Nanobody side chains against a Bacillota DNA alkylation repair protein

A tyrosine on one helix of a DNA alkylation repair protein from Bacillota offered a binder both an aromatic ring to lean on and a hydroxyl for hydrogen bonding. The site around it was the target of a 115-residue nanobody (VHH). All structures and binding outcomes described here were computed, and none was measured.

Target sequence: MDKYNKMRILFEQYSNSEKAREMSKYMRNMFKFYGIPTPIRKSLYKDFLKEEKQSKQVDWNFLNQCFQDEHREFQYLVYDYLIKLNKFLSYEDISKIENYIRNKQWWDTIDFFDQELEPLG

Starting nanobody: QVQLQESGGGLVQAGGSLRLSCAASGSLSGVTLLTWYRQAPGKQREWVATMDKDGDKYYASSVEGRFTLSRDNAKNTVYLQMNSLKPEDTAVYYCNLVLGFEAYWGQGTQVTVSS

Predicted structure:
Amino acid sequence: MDKYNKMRILFEQYSNSEKAREMSKYMRNMFKFYGIPTPIRKSLYKDFLKEEKQSKQVDWNFLNQCFQDEHREFQYLVYDYLIKLNKFLSYEDISKIENYIRNKQWWDTIDFFDQELEPLG
Amino acid sequence: QVQLQESGGGLVQAGGSLRLSCAASGSLSGVTLLTWYRQAPGKQREWVATMDKDGDKYYASSVEGRFTLSRDNAKNTVYLQMNSLKPEDTAVYYCNLVLGFEAYWGQGTQVTVSS
Repeated sequence: MDKYNKMRILFEQYSNSEKAREMSKYMRNMFKFYGIPTPIRKSLYKDFLKEEKQSKQVDWNFLNQCFQDEHREFQYLVYDYLIKLNKFLSYEDISKIENYIRNKQWWDTIDFFDQELEPLG
Repeated sequence: QVQLQESGGGLVQAGGSLRLSCAASGSLSGVTLLTWYRQAPGKQREWVATMDKDGDKYYASSVEGRFTLSRDNAKNTVYLQMNSLKPEDTAVYYCNLVLGFEAYWGQGTQVTVSS
């Protein structure tokens, strides 16, 4: 089973329909959500992102699969992945990032997400 | 396969304390997430608290400051210390852990807080 489908099955186990409705309402019903609280979502893929960084290259096929998913939590994952692996982005990759920004109003969500409280260890 | 067994639930008066335990049948080494959920009658299961692999802890706003996660790796056990309990904390509390991409759930322990 590929990385995207493994992550999707894991996200589904942590779905909460009440939270999903609240999150969707907050975003003016423009997006579907699984309803996974941000600390849980980030924790679900923290080790995965560390492993991906060790490969020293961006897996664009995986990111495209995540971006095509209708649930907004995958858009957050695409952002977190690109931040985690930012040093492995090349100049030629800018157009791919611009395409993400233009689609699904990704930027509005990213600004909000960047201002979320990080867990303090 | 990992089996989880919750204990420590019971009846307590408002303002009281309980400590829930979640004993795992195997090592907690490699576990990605350790989570407590709760479910009150007629409601959906609600996230309560999570500890990740690095030991960072996260709490739902409704319990932050009152509930504390901890773990004992030698006993393969996770704890939820619940202080300043309120009637709205009444629920069945479930322990959950994630290992790789697999999630494991306990059967739950009842907590009842009387007013």

Residues are numbered sequentially along each chain, not by an antibody scheme. In the starting model, binder Y37, N96 and V98 gathered around that tyrosine, target Y14. Binder W47, T50 and Y58 covered the target's nonpolar P37, P39 and I40, while charged CDR2 residues paired with target K46 and D47. Each design was made from the best one so far, called the template.

The first swap, F101->Y in CDR3, seemed to do nothing for predicted binding. The phenylalanine had rested against target K6 and M7. Tyrosine kept the ring and added a hydroxyl, but this design could not be placed reliably on the target, so its contacts were unknown. The starting nanobody remained the template.

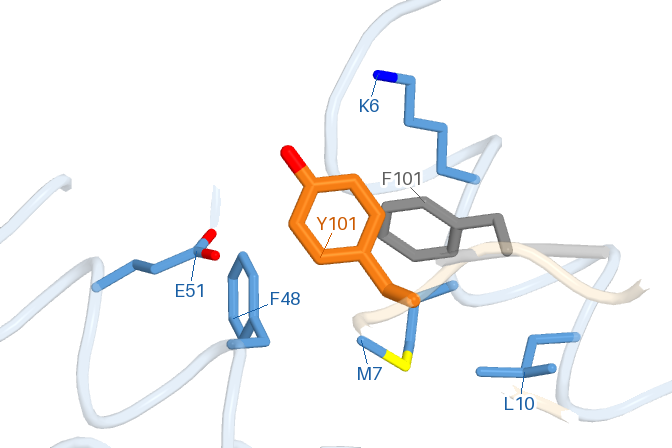
F101->Y near target K6, M7, L10, F48 and E51, with the old side chain gray, the new one orange and target residues blue. In every panel, a dashed line is a polar contact in that particular model; the text follows the consensus of the predictions, so the two can differ.

With N96->W installed in CDR3, the nanobody was predicted to be an inferior binder. The asparagine had formed a hydrogen bond with target Y14, and the tryptophan version gave no dependable structure. So large a ring probably gave up that bond and crowded the tyrosine. N96 stayed.

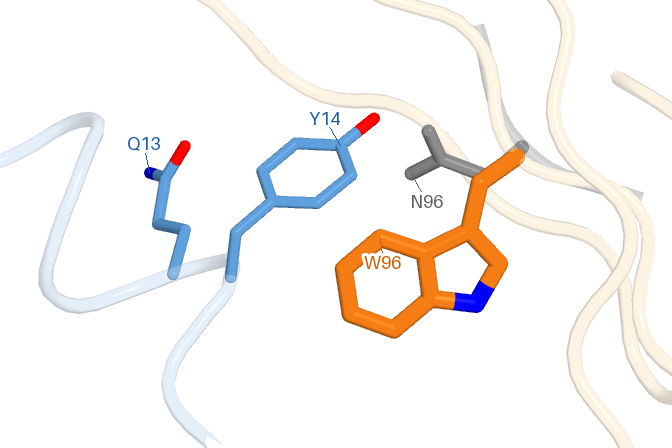
N96->W beside target Q13 and Y14.

In the same loop, V98->F did not appreciably alter modelled binding. Valine had touched target L10 and Y14, whereas phenylalanine reached L10 and L44. Binder T32 gained a contact with target S43, but the salt bridges from binder D52 to target K46 and from binder K53 to target D47 disappeared. Gains and losses may have cancelled, and the swap was not kept.

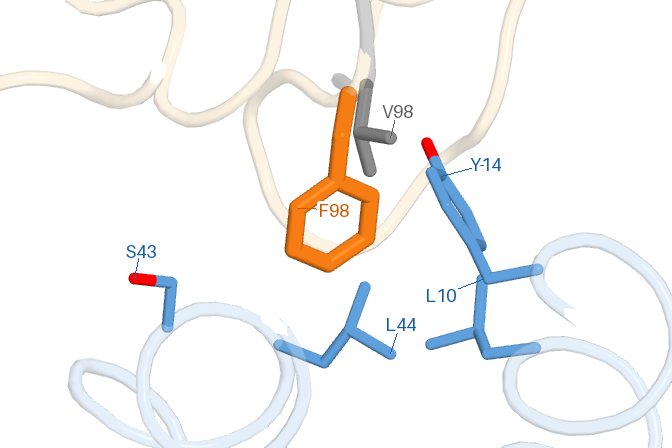
V98->F among target L10, Y14, S43 and L44.

L33->H in CDR1 made the nanobody bind worse in the prediction. Leucine had lain against target S43 and L44, and no trustworthy placement emerged with histidine. A rigid, polar ring may have been a poor match for that partly nonpolar stretch of helix. The template was unchanged.

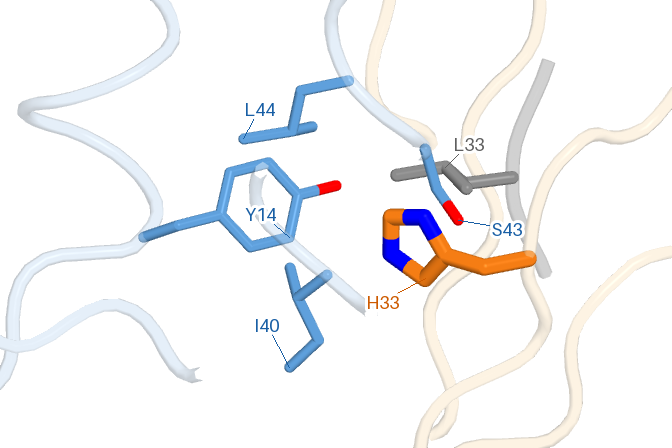
L33->H with target Y14, I40, S43 and L44.

D52->Y, when placed in the template's CDR2, appeared unfavorable to computed binding and was dropped. The aspartate had made a salt bridge with target K46, which a neutral tyrosine could not replace. Lost charge or added bulk could explain the result, though the new model was too uncertain to tell which.

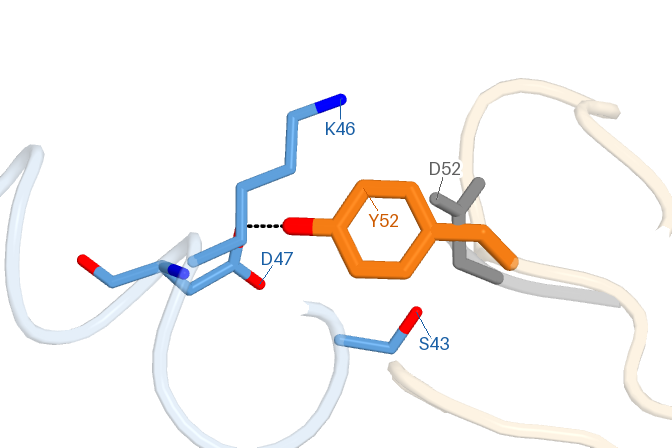
D52->Y near target S43, K46 and D47.

Together, the CDR2 swaps T50->K and Y58->W rendered the modelled nanobody less sticky toward the target. T50 had contacted target I40, and Y58 had leaned on target P39. The pair yielded no reliable complex. A charge beside the nonpolar isoleucine or a larger ring against the proline might have been responsible, and neither swap was carried forward.

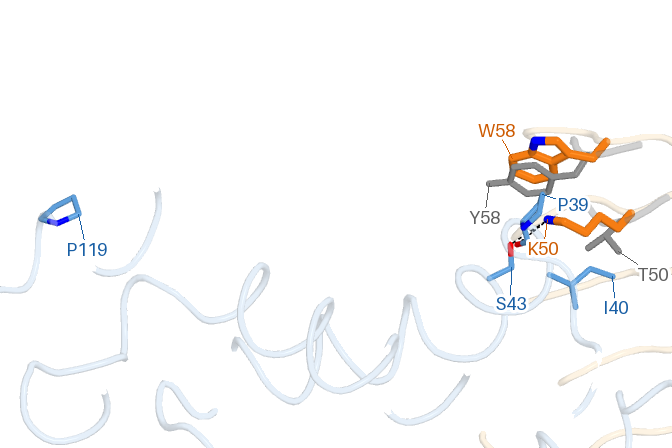
T50->K and Y58->W with target P39, I40, S43 and P119.

The F101->D swap seemed to hurt predicted binding. It replaced the CDR3 ring that had met target K6 and M7 with a short acid, whose position could not be established. Since tyrosine had been tolerated, this spot probably valued a broad packing surface more than a charge opposite the lysine. F101 was retained.

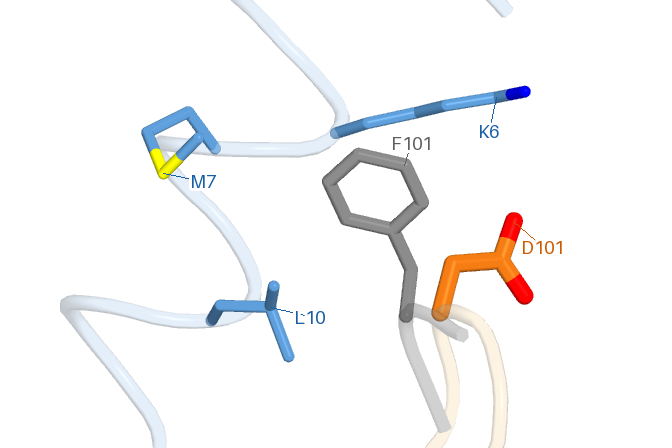
F101->D beside target K6, M7 and L10.

With T35->I in CDR1, the nanobody was expected to be a superior binder. Threonine had made no consistent contact, while isoleucine reached both target Y14 and I40. Binder N96 and A103 also settled against Y14, although binder T50 lost touch with I40. The longer, nonpolar side chain likely filled a gap between the tyrosine and the target's isoleucine. This design became the template.

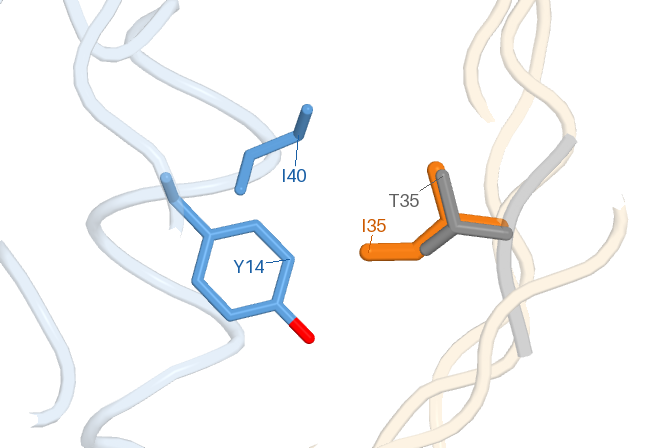
T35->I with target Y14 and I40.

In the new template, A103->V left computed binding about where it was. The CDR3 alanine had touched target Y14. Valine kept that contact and added target Q13, and binder F101 picked up target L10. The extra contacts brought no clear benefit, for reasons the model did not reveal, and the template kept its alanine.

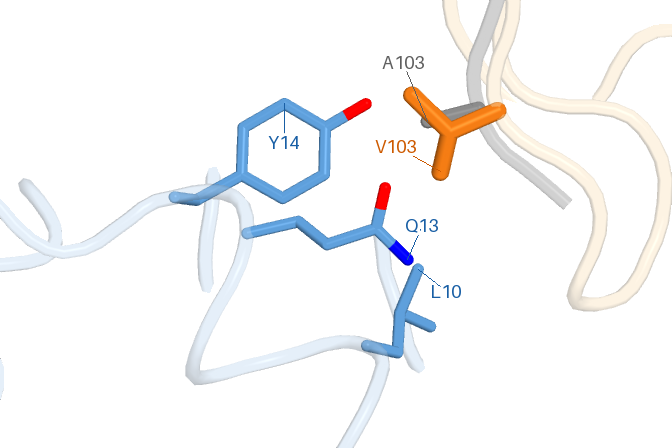
A103->V near target L10, Q13 and Y14.

F101->Y, tried again with I35 present, made the nanobody bind no differently in the prediction. This time the tyrosine could be located: it stayed against target K6 but lacked the phenylalanine's contact with M7. Either aromatic ring apparently served at this end of the site, and the swap was not adopted.

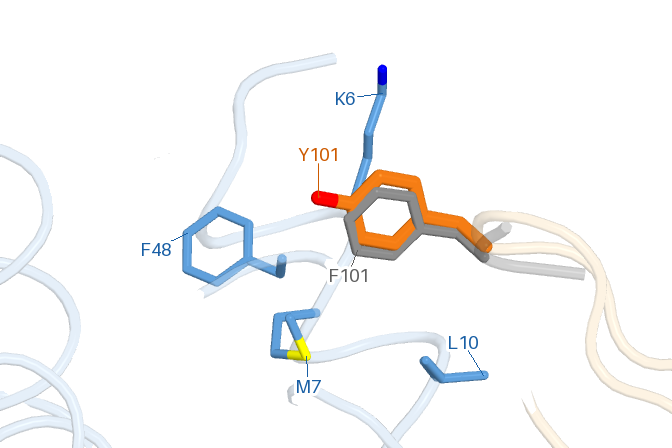
F101->Y with target K6, M7, L10 and F48.

Placed in the template, A103->I appeared unfavorable to modelled binding and was set aside. Alanine had sat against target Y14, and the isoleucine design had no well-defined fit. Valine, only one carbon smaller, had been tolerated, which suggested that room beside the tyrosine was limited.

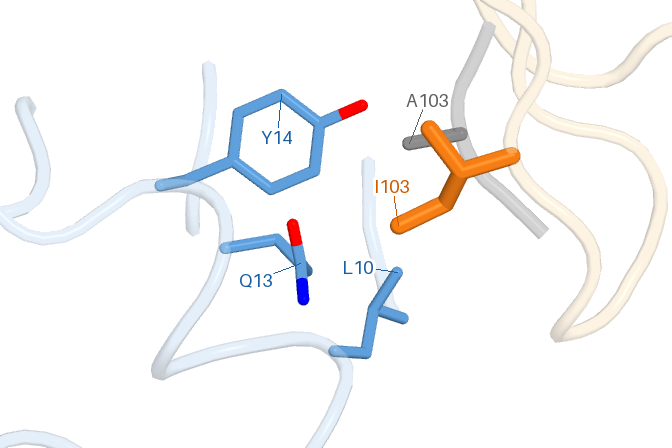
A103->I near target L10, Q13 and Y14.

I35->E rendered the nanobody far less sticky toward the target, by prediction. The CDR1 isoleucine had spanned target Y14 and I40, and no credible arrangement was found with glutamate. Burying a carboxylate there would probably have stripped it of water without supplying a positive partner. That reading also fitted the earlier gain from replacing polar threonine. I35 stayed.

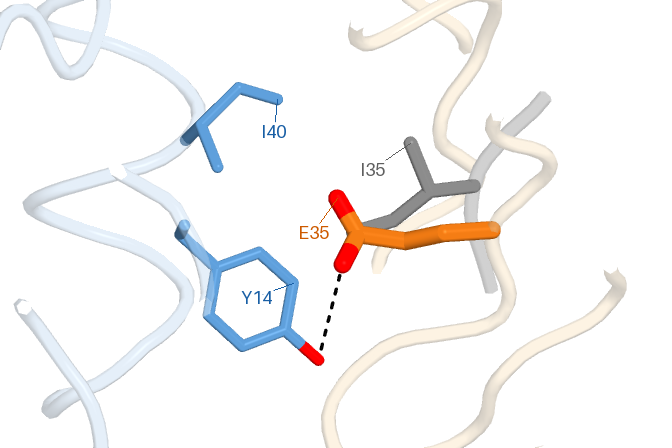
I35->E with target Y14 and I40.

The L97->W swap in CDR3 seemed to have no real effect on computed binding. Leucine had only grazed target Y14, and tryptophan found no lasting contact, though neighboring binder V98 gained one with target L44. The side chain at 97 likely pointed mostly away from the interface, where size mattered little. The template kept L97.

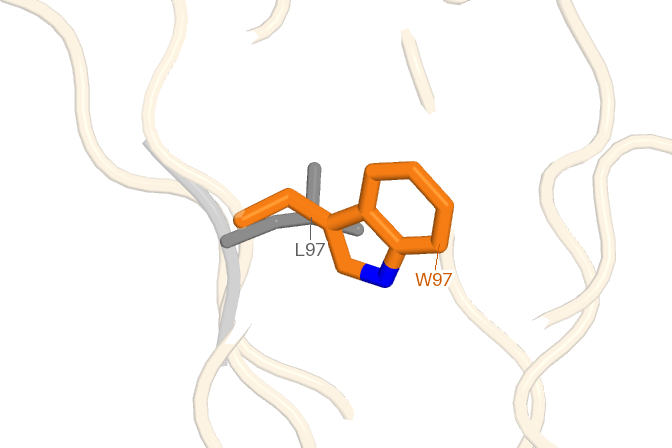
L97->W, with no target residue close enough to be drawn.

With V98->I installed, the nanobody was predicted to be a poorer binder. Valine had contacted target Y14 in this template, while the isoleucine model was too doubtful to interpret. Size alone was an unlikely cause, because phenylalanine had been tolerated in the starting nanobody. The branched shape, or the presence of binder I35, may have mattered. The swap was discarded.

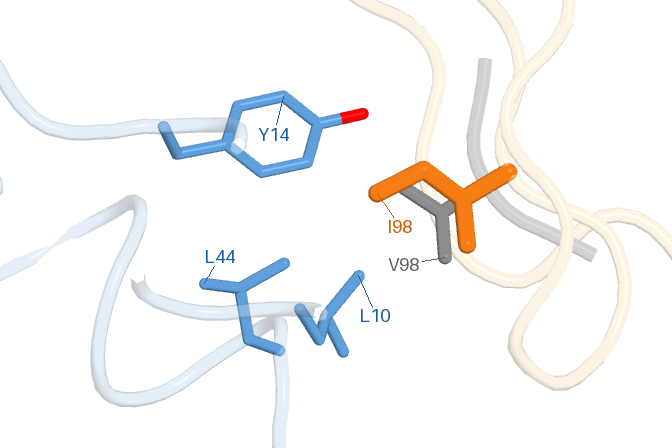
V98->I among target L10, Y14 and L44.

Combining Y58->R in CDR2 with N96->G in CDR3 greatly reduced predicted binding. The design removed both the ring that had lain on target P39 and the amide that had touched and hydrogen-bonded to target Y14, and it produced no convincing complex. Glycine may also have loosened the loop. The loss could not be assigned to either swap alone, and both were dropped.

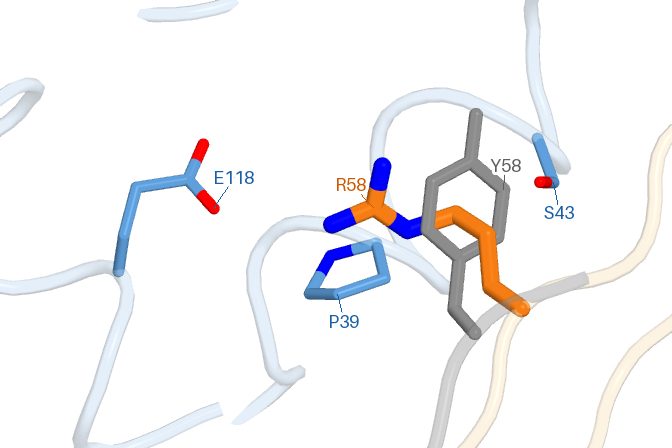
Y58->R with target P39, S43 and E118.

T32->S in CDR1 and K53->R in CDR2 together made the nanobody bind better in the model. Serine touched target D47 as threonine had. Arginine preserved the lysine's salt bridge to D47 and also lay against that residue, as its broad, flat charged group is suited to do. That was a plausible source of the gain, but neither swap was tested separately. Both entered the template.

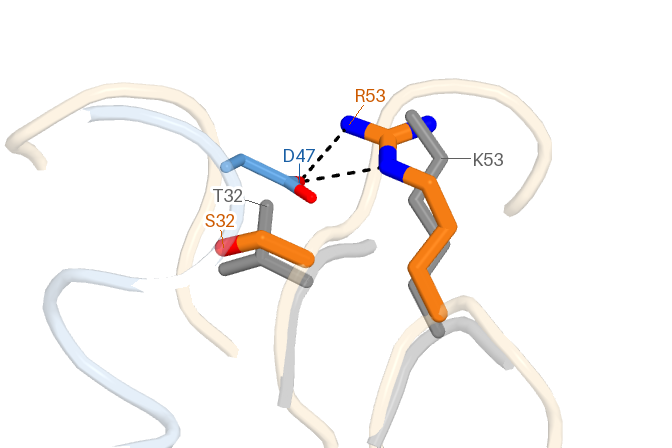
T32->S and K53->R around target D47.

The CDR3 pair V98->A and A103->V, when placed in that template, appeared favorable to computed binding. Position 98 went from resting on target L10 and Y14 to just brushing Y14 and L44, while position 103 kept Y14 and added target Q13. Binder F101 traded target F48 for L10, and binder S32 lost its contact with target D47. A103->V alone had been neutral in an earlier template, so trimming 98 may have let the loop settle, although the changed background left that uncertain. Both swaps were carried forward.

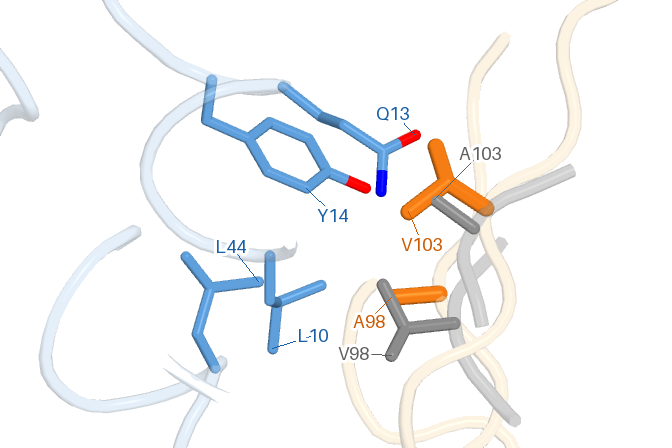
V98->A and A103->V with target L10, Q13, Y14 and L44.

L33->A in CDR1 rendered the modelled nanobody stickier toward the target and was kept. Leucine had by then been touching target Y14, S43 and L44, whereas alanine scarcely reached S43. Meanwhile, binder framework residue W47 gained a contact with target P39. Removing bulk may have allowed the surrounding surface to seat more closely, an idea consistent with the poorer result for histidine here.

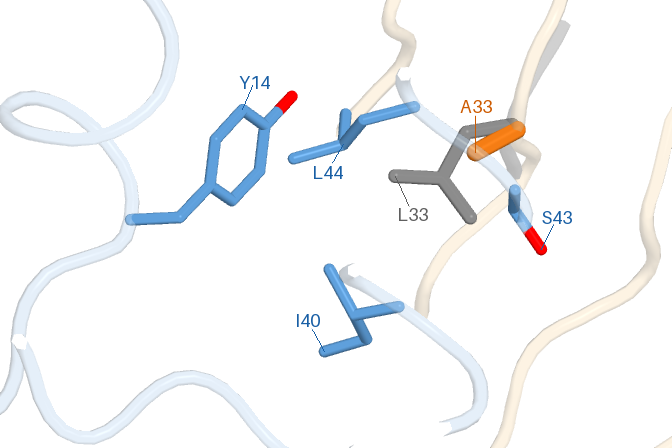
L33->A with target Y14, I40, S43 and L44.

That design was the best overall, carrying T32->S, L33->A, T35->I, K53->R, V98->A and A103->V. It was predicted to bind far better than the starting nanobody, and its interface was modelled with confidence.

Final nanobody: QVQLQESGGGLVQAGGSLRLSCAASGSLSGVSALIWYRQAPGKQREWVATMDRDGDKYYASSVEGRFTLSRDNAKNTVYLQMNSLKPEDTAVYYCNLALGFEVYWGQGTQVTVSS

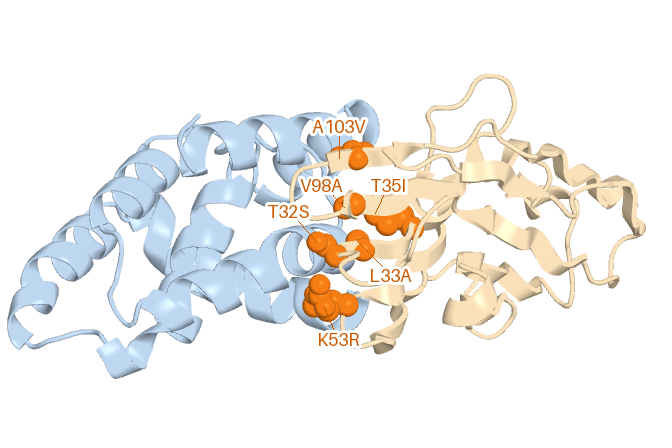
The whole final complex, with the target pale blue, the binder pale orange and side chains that differ from the start as orange spheres.

The predictions favored a close, largely nonpolar fit around target Y14. Binder I35 linked that tyrosine to target I40, N96 supplied a hydrogen bond to it, and V103 covered it along with target Q13. On one flank, an aromatic ring at binder 101 suited target K6, M7 and L10. On the other, binder Y37, W47 and Y58 covered the patch formed by target P37, P39 and I40. The favored polar contacts were acids at binder 52 and 54 for target K46, and arginine at 53, introduced alongside serine at 32, for target D47. Binder framework Q44 and the backbone of R45 hydrogen-bonded to target N16 through E18, though like Y37, W47 and D54 they were never varied.

The predictions also favored alanine at binder 33 and, in company with V103, at 98, even though both gave up direct contacts. They argued against an acid at 35 or 101, tryptophan at 96, tyrosine at 52, histidine at 33, and isoleucine at 98 or 103, and against both paired swaps that replaced Y58.